Scientist: The target is a bacterial polymerase beta nucleotidyltransferase domain-containing protein, possibly just one domain of it: MAKAETFNLEAARQAFAQRHARQRTRLLALAGQAQEDFCRIIDMLIHNYHPRRIYQWGSLLHPERFQDISDIDIAVEGWEDPMIGLQALDTACQMTGFPVDLVELDRIHPAHADTIRKEGKLVYERDT

The starting design is a 65-residue minibinder: QEMSPEELFDALARILEYSSDPKHRRRAEEYDEAFSEAARDGADAERFRQLLVLLRRFLERVRRR

The predicted pose of the binder on its target:
């Protein structure tokens, strides 16, 4: 009898699918928590640091692809002083347990900034 | 347990040179630029001190991950 060489493939398939489904449910919940933190951070940025524009980008735009190592990804326009961006990032990091990636579109490579503007979601723009 | 400024700059340099995490390298470059601006003739000593506080907190977050 070759039992050691014969798997129960139906049981193995079901175990794999159940594990995958539990992980997807957990990661979606994690993405939801990250989205809540993102919204609080946006409110803080608007009131304390007065950006001209804020974009959401990266994995929170696609919560079904969110991972344990995923960041809260934020892009900002309108800060001329490099100190402001560093202060804002420090404050944002204190508001969440997720890693925060705060980029200033005015200061990164133009091609990367253009990609974020095209693929990101504009979530705030200061009135003209 | 508090890192001295020399230890902070050593850690920053290691991130610039050896970190495989592009987000950490980008942040380290931003600190390096900000310190360079603060250190020019007429440098604002308060600005330099604030950058040290922010850098310390950044590095603590990197280590705790």
């Amino acid at each position: 009898m070759a039992k050691a060489e014969t798997f129960n493939l139906e049981a193995a398939r079901q175990a794999f699918a159940q594990r995958h489904a539990r992980q997807r449910t957990r990661l979606l919940a994690l993405a939801g928590q990250a989205q809540e933190d993102f919204c609080r951070i946006i409110d803080m940025l608007i009131h304390n640091y007065h950006p001209r524009r804020i974009y959401q980008w990266g994995s929170l735009l696609h919560p079904e692809r969110f991972q344990d190592i995923s960041d809260i990804d934020i892009a900002v326009e309108g800060w001329e002083d490099p100190m402001i961006g560093l202060q804002a990032l420090d404050t944002a990091c204190q508001m969440t347990g997720f890693p925060v990636d705060l980029v200033e579109l005015d200061r990164i490579h133009p091609a990367h900034a253009d990609t974020i503007r095209k693929e990101g979601k504009l979530v705030y723009e200061r009135d003209t | 347990q508090e890192m001295s400024p020399e230890e902070l700059f050593d850690a920053l340099a290691r991130i610039l040179e050896y970190s495989s995490d592009p987000k950490h390298r980008r942040r380290a470059e931003e600190y390096d630029e900000a310190f360079s601006e603060a250190a020019r003739d007429g440098a604002d000593a308060e600005r330099f001190r604030q950058l040290l506080v922010l850098l310390r907190r950044f590095l603590e977050r990197v280590r705790r991950r």

What is the site like?

Colleague: A target helix presents nonpolar P82, M83, L86 and L89, along with Q87 and D90. Nearby are a strand from V100 to E104 and loops carrying D71, D81 and R107. The binder meets this partly greasy, largely acidic surface with its second and third helices. Every structure and binding outcome here is computed, not measured.

Scientist: The first round is F58Y, at a binder position in helix 3 with no steady target contact. I claim the variant and the starting design bind about equally. True or false?

Colleague: True, they are predicted to bind about equally. Tyrosine finds no lasting contact either, so its hydroxyl probably has little to offer. The starting design remains the incumbent, our best so far.

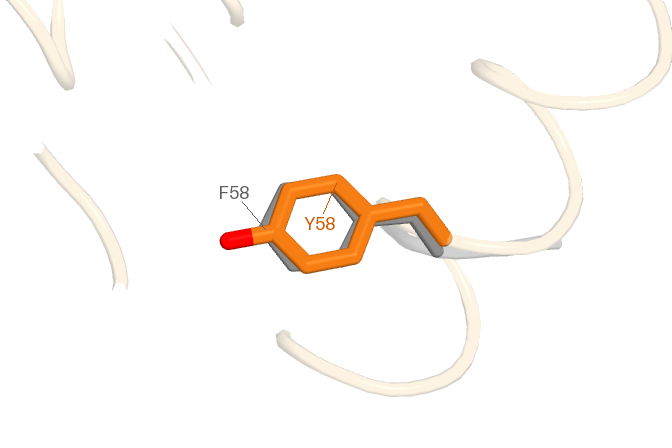
F58Y, with the old side chain gray and the new one orange; target residues, blue in close-ups, are too distant to appear here. The close-ups each come from a single predicted structure, whose polar contacts are dashed; the text follows the consensus of the predictions, so the two can differ.

Scientist: Next is R47A/V53G in helix 3. R47 forms a salt bridge with target D81 and lies against M83, while V53 has no steady contact. True or false: binding changes very little.

Colleague: False; predicted binding deteriorates. A47 only grazes M83, though binder Q50 gains a hydrogen bond to target Q87. Losing the salt bridge may hurt, and glycine may loosen the helix, but this round cannot separate the two.

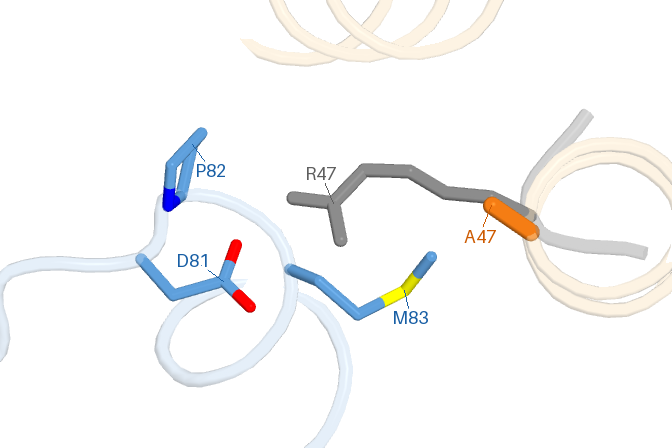
R47A beside target D81, P82 and M83.

Scientist: In helix 2, binder R27 rests on target L89 and hydrogen-bonds to the backbone of L102. Does R27F show enhanced affinity over the incumbent?

Colleague: Yes, predicted affinity is greatly enhanced, and R27F becomes the incumbent. F27 gives up the hydrogen bond but sits against L89 and D101. A nonpolar ring plausibly suits the surface around L89 better than a charged side chain that is costly to pull out of water.

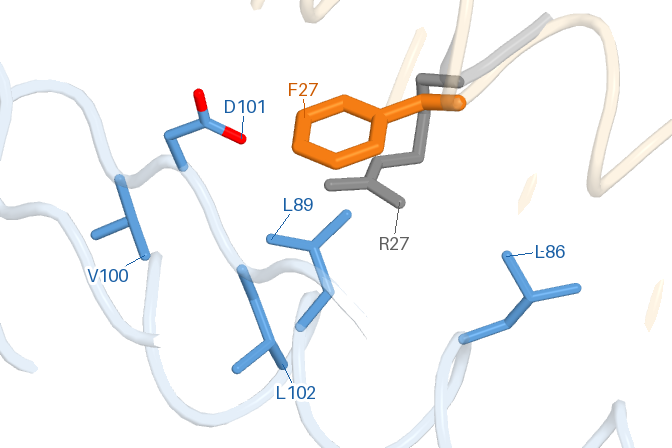
R27F among target L86, L89, V100, D101 and L102.

Scientist: Binder K23, in helix 2, now touches target D71, V100 and D101, with a salt bridge to D71. If K23R were made, would you call the result a stronger or weaker binder?

Colleague: Weaker, by prediction. Arginine keeps the salt bridge and the D101 contact but loses the close fit against D71 and V100. The charge is unchanged, so its broader tip may be the problem.

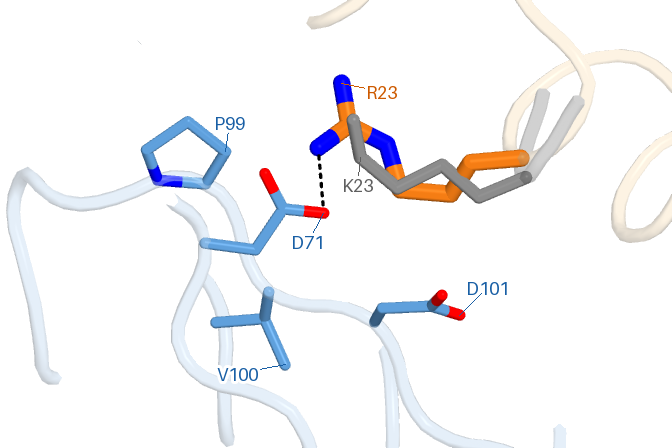
K23R near target D71, P99, V100 and D101.

Scientist: Binder F27 touches target L89 and D101, and E37, further along helix 2, just brushes P82. Could you check whether F27V/E37R gives the target a stronger partner?

Colleague: No, the prediction is an equivalent one, so the incumbent stays. V27 keeps L89 but loses D101. R37 touches P82 and hydrogen-bonds to the target's E80 backbone, though it approaches the like-charged R107. Elsewhere, binder E30 gains a salt bridge to R107, A34 meets P82, and K23 fits less closely against D71. Gains and losses may cancel, so valine alone need not match phenylalanine.

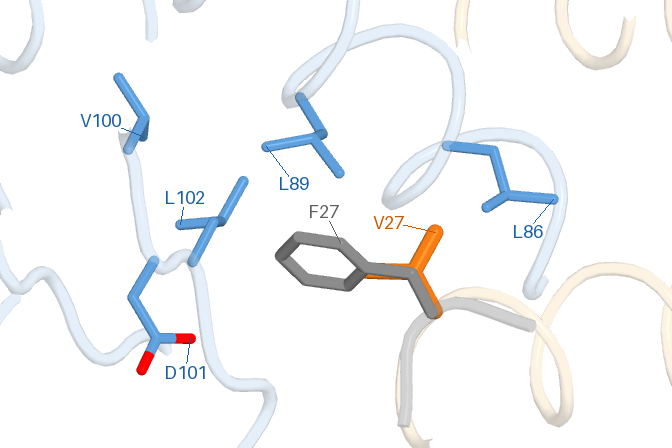
F27V among target L86, L89, V100, D101 and L102.

Scientist: Back to binder R47, which pairs with target D81 and leans on M83. Would R47I be a stronger or a weaker candidate?

Colleague: Far weaker, the prediction suggests. Isoleucine loses the salt bridge and hardly reaches M83. As the alanine variant also hinted, this position seems to need arginine's reach and charge.

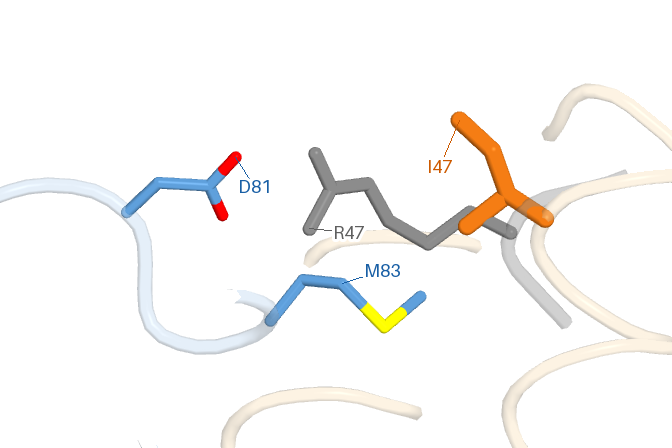
R47I beside target D81 and M83.

Scientist: Binder Q50, in helix 3, only skims target M83 and Q87. My claim is that Q50E and the incumbent bind about equally. True or false?

Colleague: True, as modelled, so it is not kept. E50 settles against M83 and hydrogen-bonds to Q87. The contacts don't explain why that brings no gain.

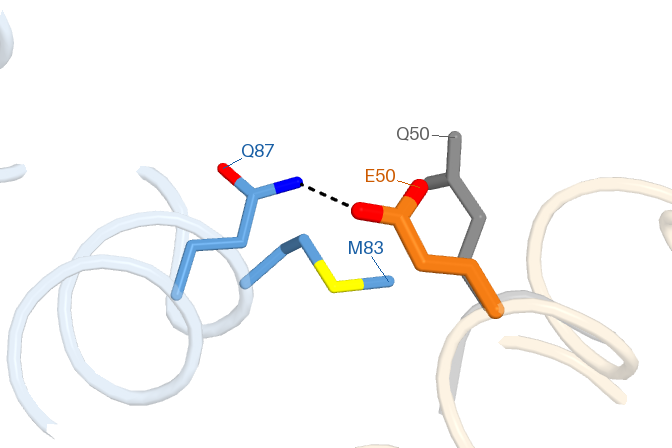
Q50E beside target M83 and Q87.

Scientist: Binder Y31, in helix 2, lies against target L86. True or false: Y31I changes binding very little.

Colleague: False; predicted binding deteriorates sharply. I31 still touches L86, and binder F27 now does too, so the contacts alone don't account for it. Perhaps a branched side chain cannot fill the space as the flat ring does.

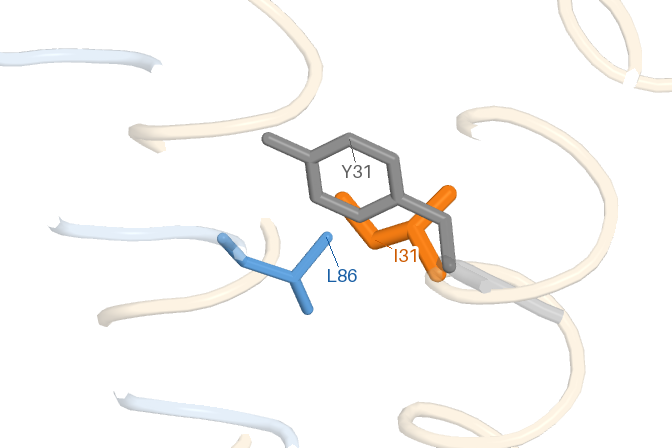
Y31I beside target L86.

Scientist: Binder F27 contacts target L89 and D101, while R61, in helix 3, forms a salt bridge with D90 and touches C93. Does F27R/R61D show enhanced affinity?

Colleague: No, computed affinity is greatly diminished. R27 returns to L89 and the L102 backbone, and D61 holds no steady contact. This undoes the earlier beneficial edit and puts an acid near D90. Both probably cost something, in unknown shares.

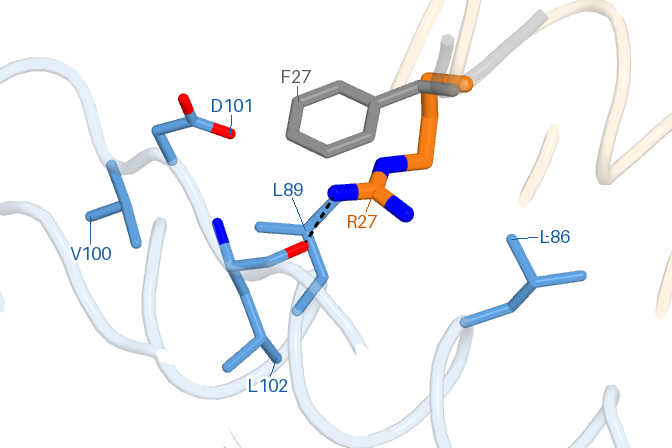
F27R among target L86, L89, V100, D101 and L102.

Scientist: In helix 3, binder L51 covers target M83, and R61 engages D90 and C93. If L51N/R61N were made, would you call it stronger or weaker?

Colleague: Much weaker, as predicted. The variant has no reliable modelled placement, so I cannot describe new contacts. Removing a nonpolar contact and a salt bridge together may leave helix 3 too little grip, but neither edit is isolated.

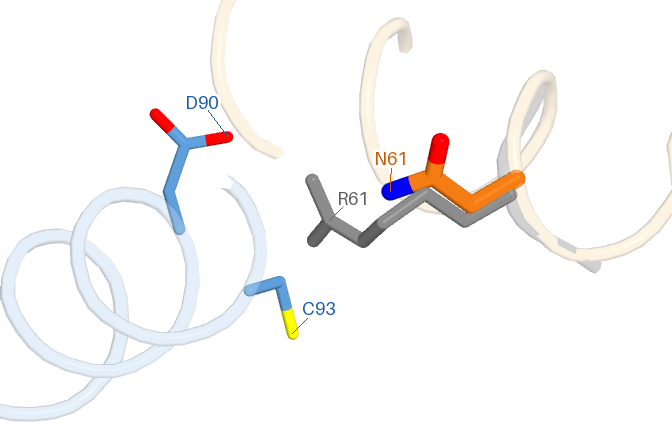
R61N near target D90 and C93, with the variant laid onto the earlier design's pose.

Scientist: Binder L54, also in helix 3, nestles among target L86, Q87 and D90. Can you check whether L54K makes a stronger partner?

Colleague: No, a far weaker one is predicted, and its position on the target is uncertain. Lysine might look suited to D90, but it would probably bury a charge against L86, where leucine gives a nonpolar fit.

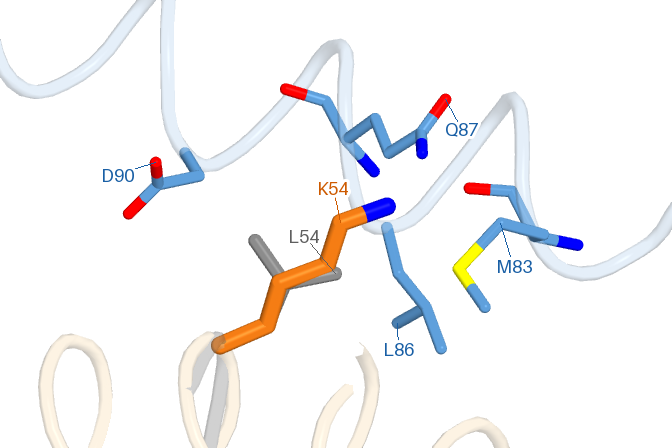
L54K near target M83, L86, Q87 and D90, with the variant laid onto the earlier design's pose.

Scientist: Binder E30, in helix 2, sits near the like-charged target E104, and R65, at the chain's end, rests on target P99. Would E30N/R65Q be a stronger or a weaker candidate?

Colleague: Stronger, it seems from the prediction, and both edits join R27F in the incumbent. N30 lightly touches L86, E104 and R107, and Q65 only grazes P99. Binder A34 and E37 also settle onto target P82. Relief of repulsion from E104 is a plausible reason, though neither edit can take the credit alone.

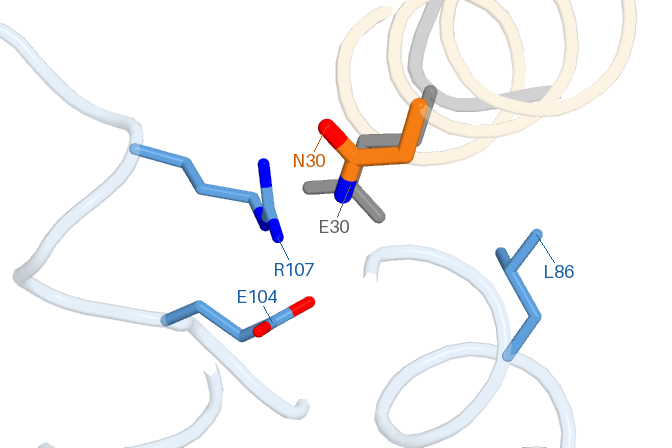
E30N among target L86, E104 and R107.

Scientist: Binder K23 forms its salt bridge with target D71 and touches D101, and E37 now lies against P82. I claim K23H/E37Y and the incumbent bind about equally. True or false?

Colleague: False; the variant is predicted to bind worse. H23 touches and hydrogen-bonds to D101 but loses D71, while Y37 stays on P82. Binder F27 loses D101, and Q50 gains contact with target M83. I suspect the missing salt bridge, since histidine is shorter and mostly neutral, but E37Y may contribute.

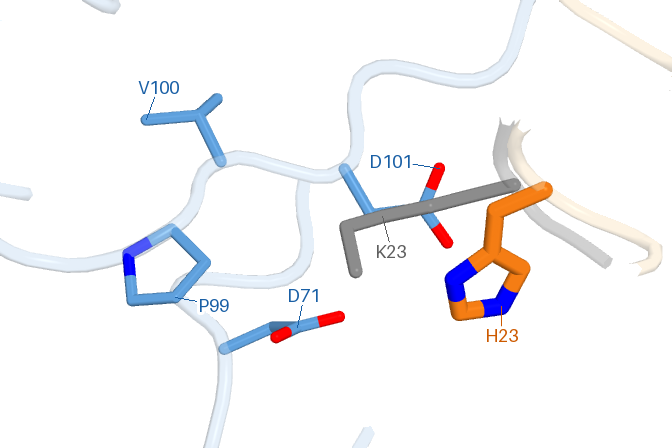
K23H near target D71, P99, V100 and D101.

Scientist: Binder S19 sits in a loop without a lasting target contact. True or false: S19D changes binding very little.

Colleague: True, according to the prediction, and the incumbent stands. Aspartate makes no steady contact either, so its charge is probably too remote to matter.

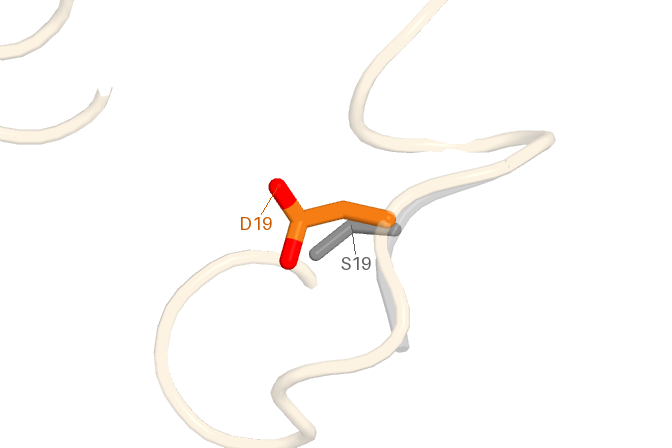
S19D, with no target residue close enough to be drawn.

Scientist: In helix 2, binder R26 forms a salt bridge with target D101 and touches V103, while Y31 covers L86. Does R26K/Y31D show enhanced affinity?

Colleague: No, expected affinity is greatly diminished, and no dependable pose emerges. Swapping the ring for a charge beside L86 is a likely cause, given how Y31I fares. Lysine keeps the charge at position 26, but its own effect is unknown.

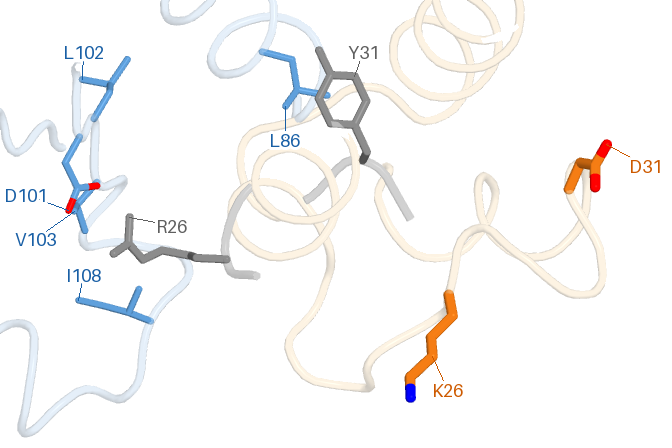
R26K/Y31D near target L86, D101, L102, V103 and I108, with the variant laid onto the earlier design's pose.

Scientist: Binder Q1, at the chain's start, has no steady contact, and F27 lies against target L89 and D101. If Q1S/F27Y were made, would you call it stronger or weaker?

Colleague: Neither; predicted binding is comparable, so the incumbent stays. S1 remains uninvolved. Y27 keeps L89 and trades the D101 contact for hydrogen bonds to the target backbone at V100 and L102. Those may only repay the cost of taking its hydroxyl out of water.

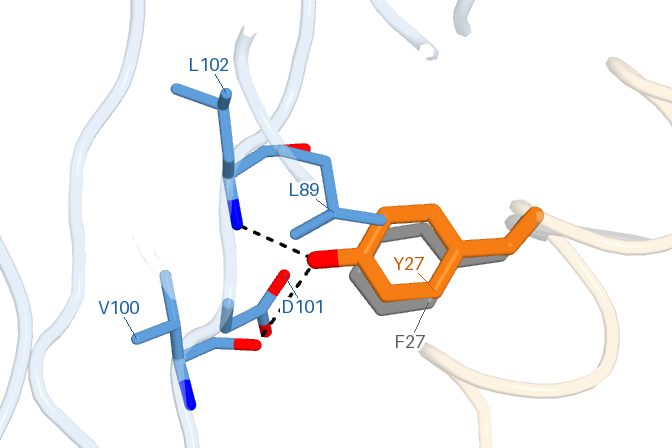
F27Y among target L89, V100, D101 and L102.

Scientist: Which design is best overall?

Colleague: The one carrying R27F/E30N/R65Q, with a confidently modelled interface and predicted binding far better than the start: QEMSPEELFDALARILEYSSDPKHRRFAENYDEAFSEAARDGADAERFRQLLVLLRRFLERVRRQ

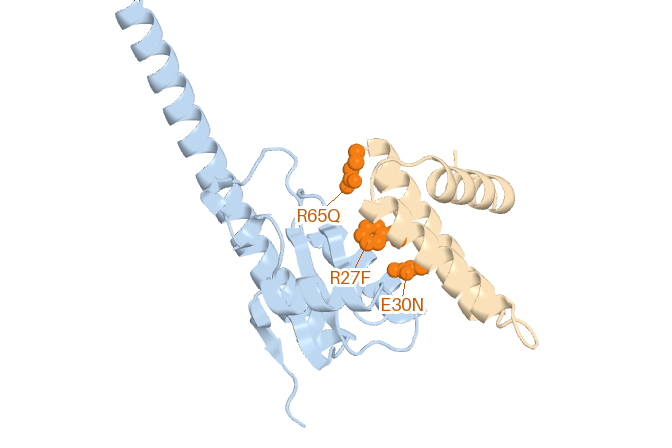
The final complex, with the target pale blue, the binder pale orange and the side chains of R27F/E30N/R65Q as orange spheres.

Scientist: So what does this target want from a binder?

Colleague: The predictions favor a nonpolar center: binder F27 on target L89, Y31 and L54 on L86, and probably L51 on M83. Position 27 does much better with phenylalanine than arginine, and tyrosine or valine appears tolerable alongside other edits. Position 31 seems to need its ring.

Around that center, they favor positive side chains reaching the target's acids: K23 to D71, R26 to D101, R47 to D81, and R57 and R61 to D90. Single edits support lysine at 23 and arginine at 47. The evidence for R26 and R61 comes from paired edits, while R57 and the salt bridge from binder E33 to target R107 are untested. A neutral residue at 30, near target E104, may also help.

They disfavor charge in the nonpolar center and the loss of those outer salt bridges. Extra hydrogen bonds, or edits at positions that don't touch the target, bring no predicted gain by themselves here.